Researcher: This site on flagellar assembly protein H from Pelotomaculum sp. PtaU1.Bin035 is mostly helical and rich in charged and polar side chains. How can an antibody Fv hold a surface so comfortable in water?

The target sequence: MIEKAKRDEVSALAGARAEGKAEGKAEGRAEGKAEGRQEAICMYLRARFGDASQGLQQQIGEISKLEALDKIINKIYTANSLEEARAVIDGATK

The starting Fv: VH: QVQLQQSGPELVRPGASVKMSCKASGYDVTDYNMHWVKQRPGQALEWIGMIKTITGKATLNQKFRGKATLNVDKSSNTAYMQLSSLTSEDSAVYYCARWGRGLDYWGQGTTLTVSS VL: DIQMTQSPASLSASVGETVTITCRASENIYDALTWYQQKQGKSPQLLVYNANNLEEGVPSRFSGSGSGTQFSLKINSLQPEDFGGYFCQHHLNYISTFGGGTKLEVK

Predicted complex (target, then binder):
């Protein structure tokens, strides 16, 4: 049960990183660039904070602004709590 | 600053179709997803669906599949919703709203009246 | 689909009172719940996002709480401008549902 859920999550993370550019996207498209960044941020949030970060993960899925996503990627590792992670995300979209 | 300007009121006959617009200003419409919401007079908000504005891929409330079609035109910075096979039950105010932290910016609403 | 049950449907209160509005989700939605205020004749406005984060510019007398399936919006010391409609919304996996709404009326 727990092992299966963690295995499914790890599999989705690995798939998103390794195959994010290969499947379902055209070369050099802005769509693929935004999706790849969203997947990377969500993988980090899930690994660090687990299910408690689900709201933040949904919020990231609504943001396609590459500059904002890049700001989040550059700072999200400095967050020590969900509150700090939310502040990073909200700060990048202002 | 950020604004969503919706098209004007519509009066249409049953069985017709209508296309409403939602023009974004103050930001690039592809930066954030757009949601559409229905509200009949004195009633609750009803979620119609959303469109991933960067890809053009929409997700609809099951109730609105076959009724609503969502699109975005990146060049005019405008999102659109088309409603088809109109009935009196479709008479309502329709909002577009951008998802940032939640639906943080809303259009002013488009009133649709379907009458014979 | 996830059902959102909002209560009460209507509420009468006086200026200065503290009121609480609740939303219950039919299944776990974590913290993916948003609160809106809608004054008569106007578009809704965001109050609280991700269950307990106050939108900038919203007075501190508003607060959100809860997680999982039970959520509350509390308004301390009601002001005249607080009367109107309130709605909760869940948004998870690109699917969303609004609660039935609460009309907050002056007593």
């Amino acid at each position: 049960m727990i092992e299966k859920a963690k295995r499914d999550e790890v599999s989705a993370l690995a798939g998103a990183r390794a195959e994010g550019k290969a499947e379902g996207k055209a070369e050099g498209r802005a769509e693929g660039k935004a999706e790849g960044r969203q997947e990377a941020i969500c993988m980090y949030l899930r690994a660090r904070f687990g299910d408690a970060s689900q709201g933040l993960q949904q919020q990231i899925g609504e943001i396609s602004k590459l500059e904002a996503l890049d700001k989040i990627i550059n700072k999200i590792y400095t967050a020590n709590s969900l509150e700090e992670a939310r502040a990073v995300i909200d700060g990048a979209t202002k | 600053q950020v604004q969503l300007q919706q098209s004007g009121p519509e009066l249409v006959r049953p069985g017709a179709s209508v296309k409403m617009s939602c023009k974004a200003s103050g930001y690039d419409v592809t930066d954030y997803n757009m949601h559409w919401v229905k509200q009949r007079p004195g009633q609750a908000l009803e979620w119609i669906g959303m469109i991933k504005t960067i890809t053009g891929k929409a997700t609809l409330n099951q109730k609105f599949r076959g009724k609503a079609t969502l699109n975005v035109d990146k060049s005019s910075n405008t999102a659109y919703m088309q409603l088809s096979s109109l009935t009196s039950e479709d008479s309502a105010v329709y909002y577009c709203a951008r998802w940032g932290r939640g639906l943080d910016y809303w259009g002013q609403g488009t009133t649709l009246t379907v009458s014979s | 689909d996830i059902q959102m049950t909002q209560s009460p449907a209507s509420l009468s209160a006086s200026v200065g009172e503290t009121v609480t509005i609740t939303c219950r989700a039919s299944e776990n939605i974590y913290d993916a719940l948003t609160w809106y205020q809608q004054k008569q004749g106007k578009s809704p406005q965001l109050l609280v996002y991700n269950a307990n984060n106050l939108e900038e510019g919203v007075p501190s007398r508003f607060s959100g709480s809860g997680s999982g399936t039970q959520f509350s919006l509390k308004i301390n010391s009601l002001q005249p401008e607080d009367f109107g409609g309130y709605f909760c919304q869940h948004h998870l996996n690109y699917i969303s549902t609004f609660g039935g709404g609460t009309k907050l009326e002056v007593k």

Modeller: Every structure and outcome here is a computed prediction, not a measurement. Numbering is sequential along each chain rather than by an antibody scheme. Binder residues are marked VH or VL; all others are the target's.

Researcher: What is predicted for binding with VH asparagine 33 to phenylalanine?

Modeller: Decline, and a large one. VH Asn33 hydrogen-bonds to the backbone of target Gly61 and to both backbone and side chain of Glu62. With phenylalanine, the complex cannot be placed reliably. Probably the ring is too bulky, and it cannot replace the amide's bonds.

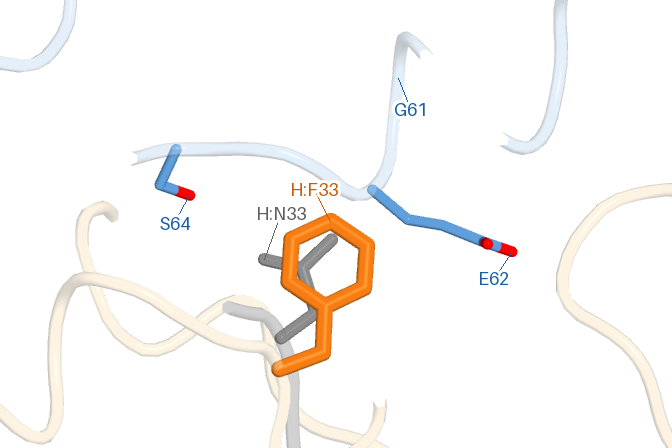
VH asparagine 33 to phenylalanine, with the old side chain gray, the new one orange, and target Gly61, Glu62 and Ser64 blue. These views use one predicted model apiece and draw its polar contacts as dashes; the description keeps to bonds found in a majority of the models.

Researcher: Briefly: VL tyrosine 49 to threonine and predicted binding?

Modeller: Improves it. This framework tyrosine packs against and hydrogen-bonds to target Asp90, which threonine only grazes. However, VL Asn53 now bonds to Asp90 and VL Asn52 to Arg86, although VL Asn50 loses its bond to Gln59. Removing the ring may let the neighbouring loop settle better. The edit joins the running best.

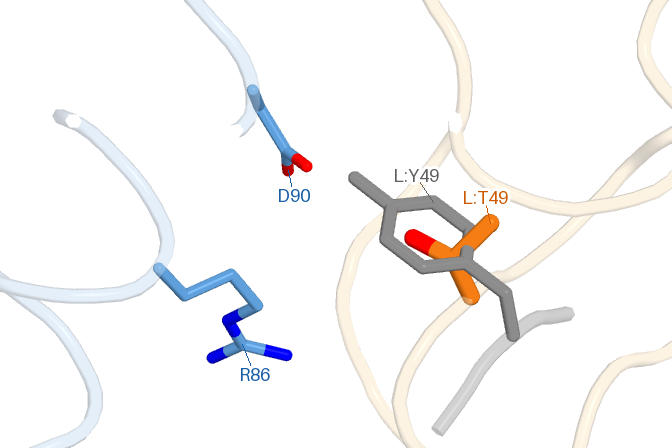
VL tyrosine 49 to threonine, near target Arg86 and Asp90.

Researcher: Any predicted binding penalty from VL leucine 92 to asparagine?

Modeller: Yes, a heavy one. Leucine rests against target Gln54, whereas asparagine just brushes Gln58. VL His91 and VL Tyr94 also lose their contacts with Gln58. Despite polar gains elsewhere, the likely cost is this wider disturbance of CDR-L3.

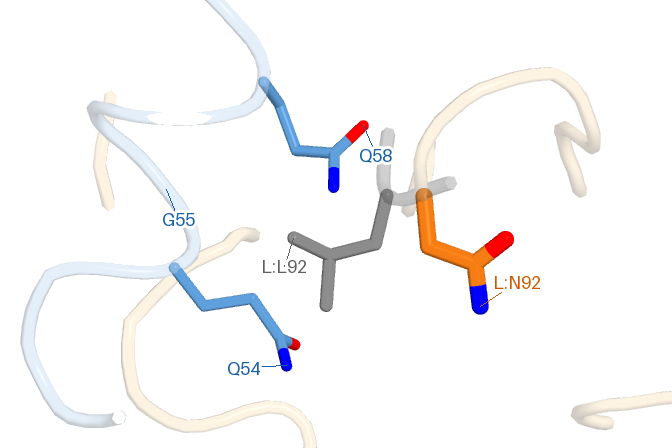
VL leucine 92 to asparagine, near target Gln54 and Gln58.

Researcher: Is modelled binding preserved with VH isoleucine 54 to arginine?

Modeller: No, it's greatly reduced. Isoleucine lies against target Ala30, Glu31 and Ser64. Arginine keeps only Ser64, bonding to its backbone, and forms no salt bridge with Glu31. VH Asn33 also loses its bonds to the target backbone, suggesting that the long, charged side chain unsettles its surroundings.

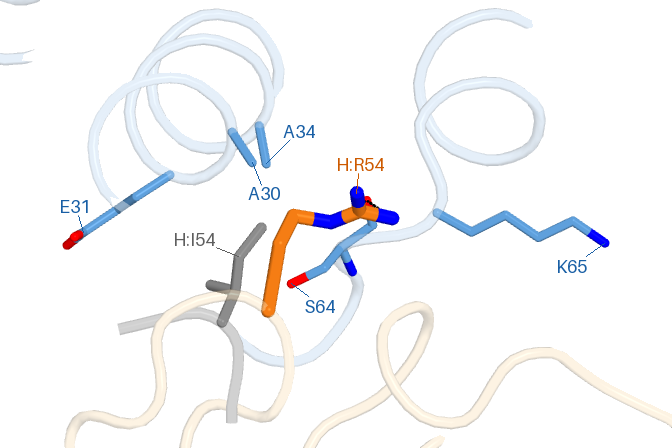
VH isoleucine 54 to arginine, near target Ala30, Glu31 and Ser64.

Researcher: Does VH isoleucine 54 to asparagine retain less predicted affinity than the running best?

Modeller: Yes, it retains less. Asparagine hydrogen-bonds to target Ser64 but also gives up Ala30 and Glu31, and new salt bridges from VL don't compensate. Both variants suggest that compact, nonpolar packing is worth more here than a hydrogen bond.

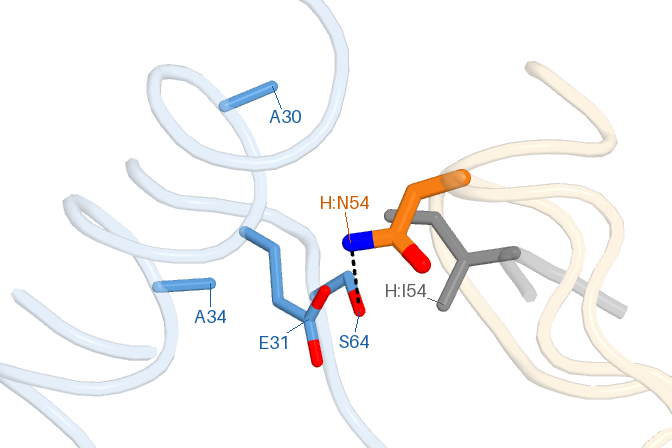
VH isoleucine 54 to asparagine, near target Ala30, Glu31 and Ser64.

Researcher: Does VH arginine 101 to tyrosine damage the interface?

Modeller: No, predicted binding holds about level. Arginine packs against target Asp90; tyrosine does too, and also reaches Gln59 and Ile89. Positive charge seems dispensable, but the extra contacts bring no clear gain, so arginine stays.

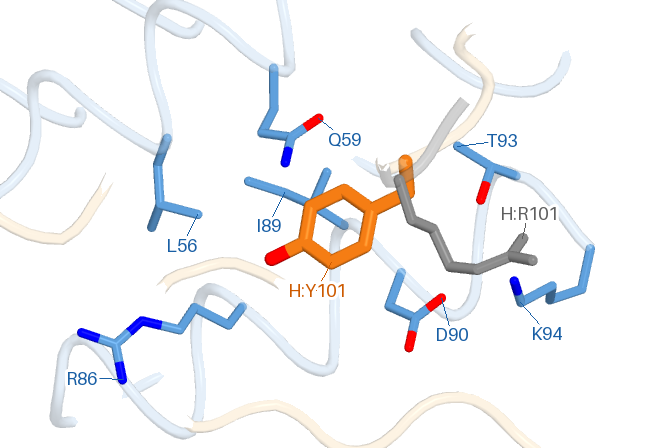
VH arginine 101 to tyrosine, near target Gln59, Ile89 and Asp90.

Researcher: And the predicted consequence of VH arginine 101 to serine?

Modeller: A steep decline. Serine scarcely reaches target Gln59 or Asp90. Since tyrosine is tolerated, the missing ingredient is probably enough size to span the gap.

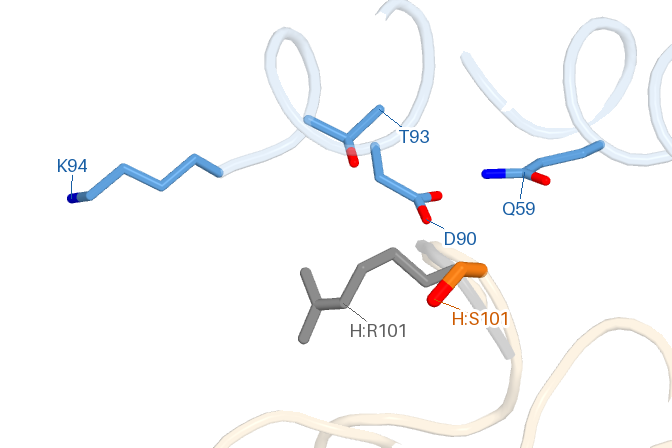
VH arginine 101 to serine, near target Gln59 and Asp90.

Researcher: Briefly: VL tyrosine 94 to leucine?

Modeller: Essentially no effect on predicted binding. The backbone hydrogen bond to target Gln58 gives way to packing on Glu62. Elsewhere, VH Tyr32 gains contact with Thr93 while VH Asn33 loses its bond to Gly61. These shifts may cancel, and tyrosine stays.

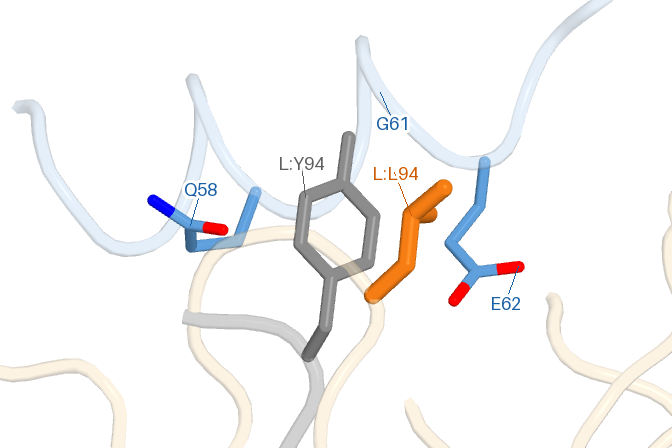
VL tyrosine 94 to leucine, near target Gln58, Gly61 and Glu62.

Researcher: Any penalty from VH tryptophan 99 to phenylalanine?

Modeller: None; it's a predicted bonus. Tryptophan packs against target Glu62, and phenylalanine adds Gln59. VH Gly100 gains a backbone bond to Gln59 and VH Tyr32 engages Thr93, though VL His91 lets go of Gln58 and Glu62. The smaller ring plausibly lets CDR-H3 sit closer. This edit is carried forward.

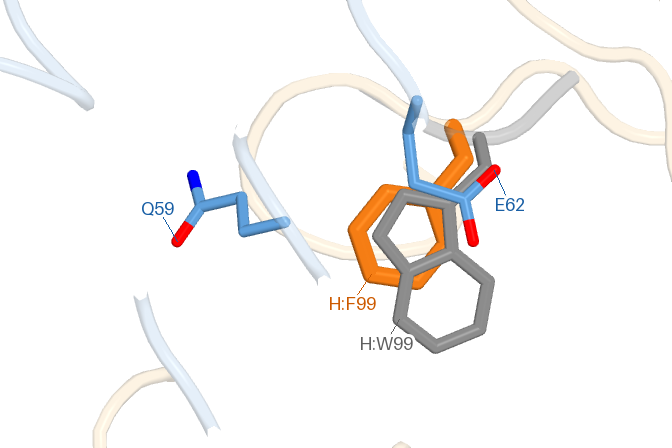
VH tryptophan 99 to phenylalanine, near target Gln59 and Glu62.

Researcher: Is binding preserved with VH glycine 100 to glutamate?

Modeller: Yes, essentially preserved in the prediction. Glutamate trades glycine's backbone bond to target Gln59 for a hydrogen bond and packing with Thr93. It also puts negative charge near Asp90, and neighbouring VH residues lose contacts. Gains and costs appear balanced, so glycine stays.

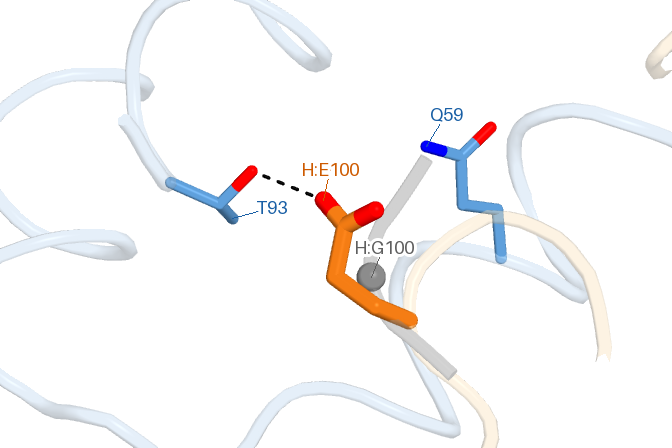
VH glycine 100 to glutamate, near target Gln59 and Thr93.

Researcher: Does VH arginine 101 to lysine retain less affinity than the running best?

Modeller: No, it is expected to retain about the same. Lysine keeps the packing on target Asp90 and adds Gln59, consistent with a need for reach. Arginine remains.

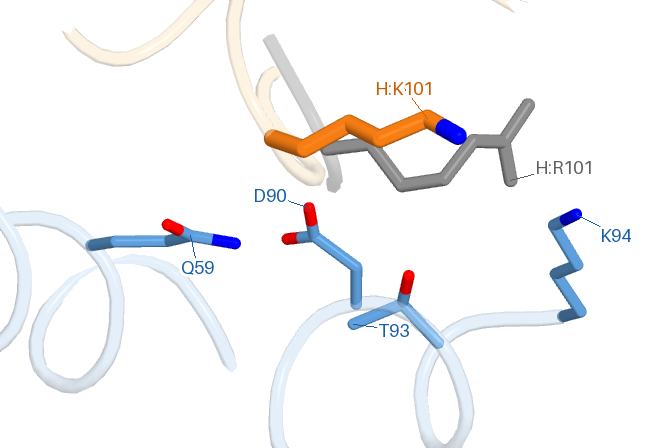
VH arginine 101 to lysine, near target Gln59 and Asp90.

Researcher: Does VL asparagine 50 to glycine damage the interface?

Modeller: No, it likely benefits binding, according to the prediction. Asparagine packs against target Arg86, while glycine hardly meets it. No new contact accounts for the gain, though relief of crowding or backbone strain is possible. The running best takes this edit.

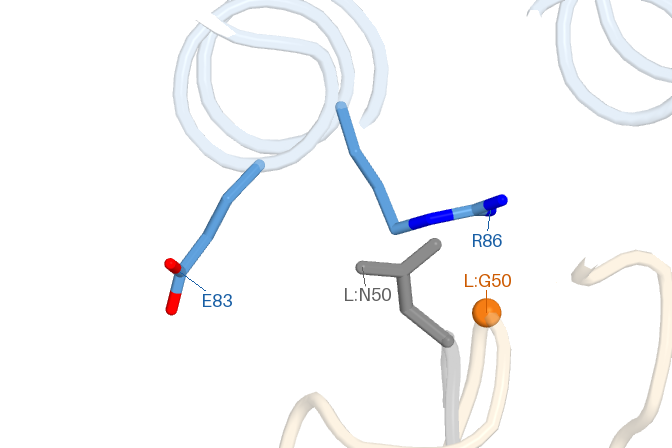
VL asparagine 50 to glycine, near target Glu83 and Arg86.

Researcher: A verdict on predicted binding with VH histidine 35 to asparagine?

Modeller: Decline. Histidine hydrogen-bonds to target Glu62, whereas asparagine makes no lasting contact. Its amide can donate a hydrogen bond, but is probably too short to reach.

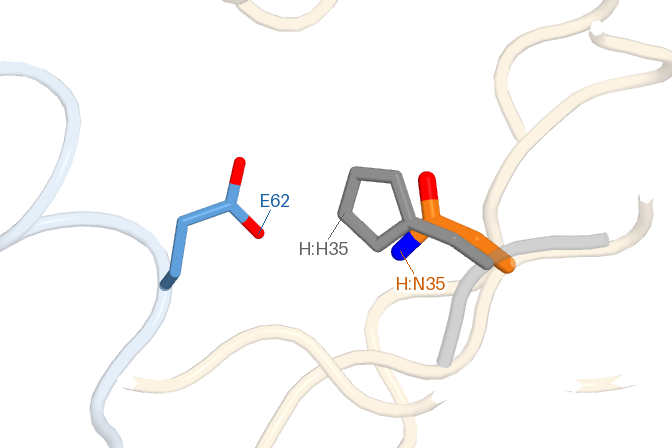
VH histidine 35 to asparagine, near target Glu62.

Researcher: Briefly: VL asparagine 93 to tyrosine?

Modeller: No real effect on modelled binding. Both residues bond to target Gln58 through their own backbone, which may explain why the side chain matters little. Asparagine stays.

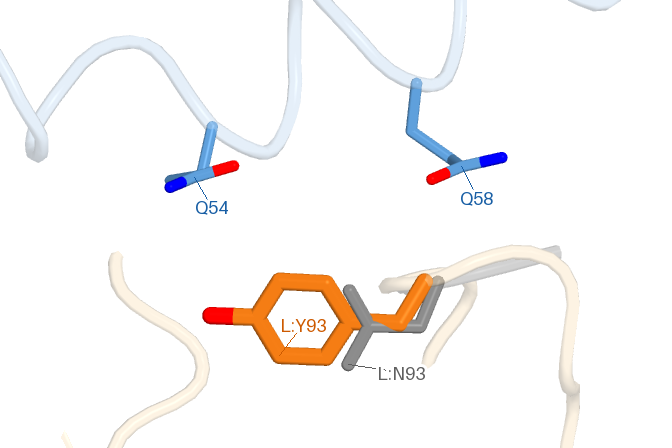
VL asparagine 93 to tyrosine, near target Gln54 and Gln58.

Researcher: Any penalty from VL tyrosine 94 to leucine, now on the current running best?

Modeller: Yes, a predicted penalty. With VH Phe99 and VL Gly50 present, tyrosine packs against target Gln58 and Gly61 besides making its backbone bond. Leucine only skims Gln58. The same edit was neutral earlier, presumably because tyrosine had less to lose in that background.

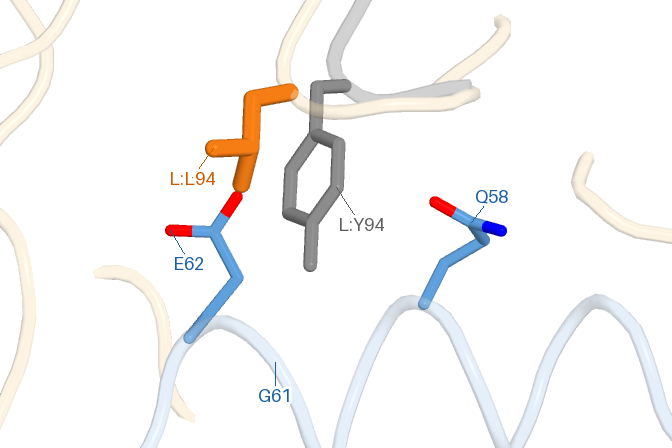
VL tyrosine 94 to leucine, near target Gln58 and Gly61.

Researcher: Is predicted binding preserved with VH aspartate 31 to threonine?

Modeller: No, it's sharply reduced. Aspartate makes backbone-to-backbone bonds with target Ser64 and Lys65. Threonine still packs against Lys65 but keeps only the Ser64 bond, and VL Tyr94 loses its packing on Gln58. Threonine's branching may distort the loop pairing, and losing negative charge near a lysine could contribute.

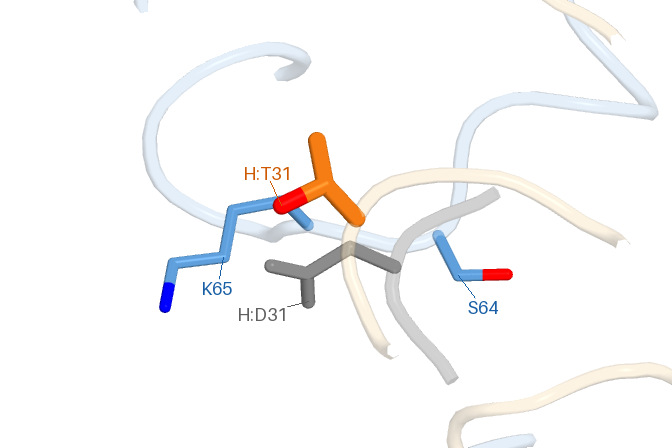
VH aspartate 31 to threonine, near target Ser64 and Lys65.

Researcher: Does VL leucine 92 to threonine retain less affinity than the running best?

Modeller: No, about the same is predicted, and leucine stays. Like asparagine, threonine leaves target Gln54 and only brushes Gln58, so that loss alone cannot explain asparagine's penalty. Here VL Tyr94 loses packing on Gln58 but keeps its backbone bond, and VL His91 regains a bond to Glu62. Threonine may disturb the loop less, though the backgrounds differ too.

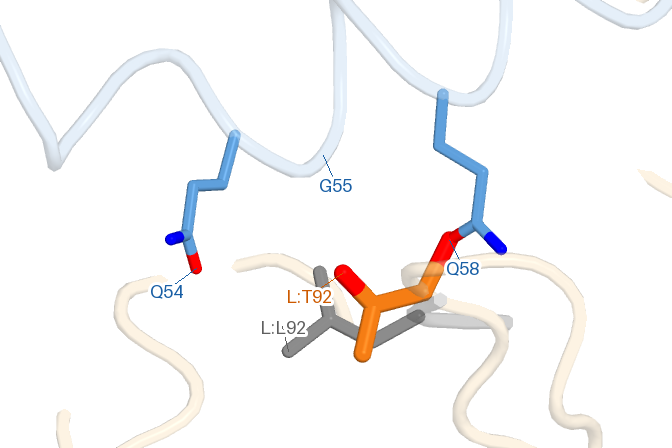
VL leucine 92 to threonine, near target Gln54 and Gln58.

Researcher: Which design is best overall?

Modeller: The one carrying VL tyrosine 49 to threonine, VH tryptophan 99 to phenylalanine and VL asparagine 50 to glycine. It is predicted to bind far better than the start, with a confidently modelled interface.

Its sequences: VH: QVQLQQSGPELVRPGASVKMSCKASGYDVTDYNMHWVKQRPGQALEWIGMIKTITGKATLNQKFRGKATLNVDKSSNTAYMQLSSLTSEDSAVYYCARFGRGLDYWGQGTTLTVSS VL: DIQMTQSPASLSASVGETVTITCRASENIYDALTWYQQKQGKSPQLLVTGANNLEEGVPSRFSGSGSGTQFSLKINSLQPEDFGGYFCQHHLNYISTFGGGTKLEVK

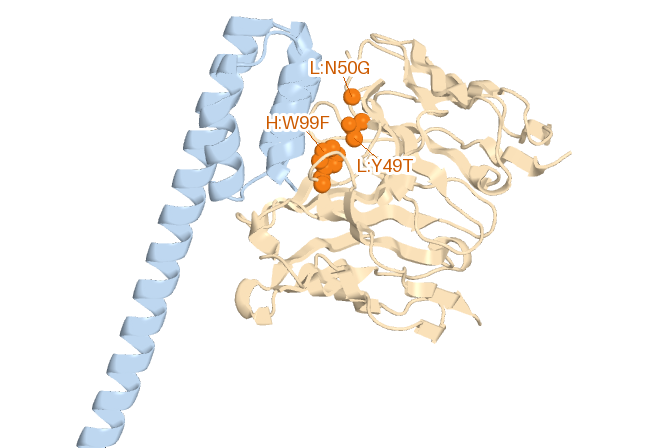
The whole final complex, with the target pale blue, the binder pale orange, and side chains that differ from the start as orange spheres.

Researcher: So what does this target want from a binder?

Modeller: The predictions favor precise polar pairing along target Gly61 to Lys65: VH Asn33 and VH His35 bonding to Glu62, and VH Asp31 pairing its backbone with Ser64 and Lys65. Around that core, they favor compact, nonpolar VH Ile54 against Glu31 and Ser64, VL Tyr94 against Gln58 and Gly61, and a large side chain at VH 101 reaching Asp90.

Smaller residues are favored at three positions: phenylalanine at VH 99, glycine at VL 50, and threonine at VL 49, which hydrogen-bonds to Asp90 in the final model. VH 100 and VL 93 tolerate the replacements tried.

The predictions argue against a bulky ring at VH 33, polar replacements at VH 54, shortening VH 35 or VH 101, threonine at VH 31, asparagine at VL 92 and, in the final background, leucine at VL 94.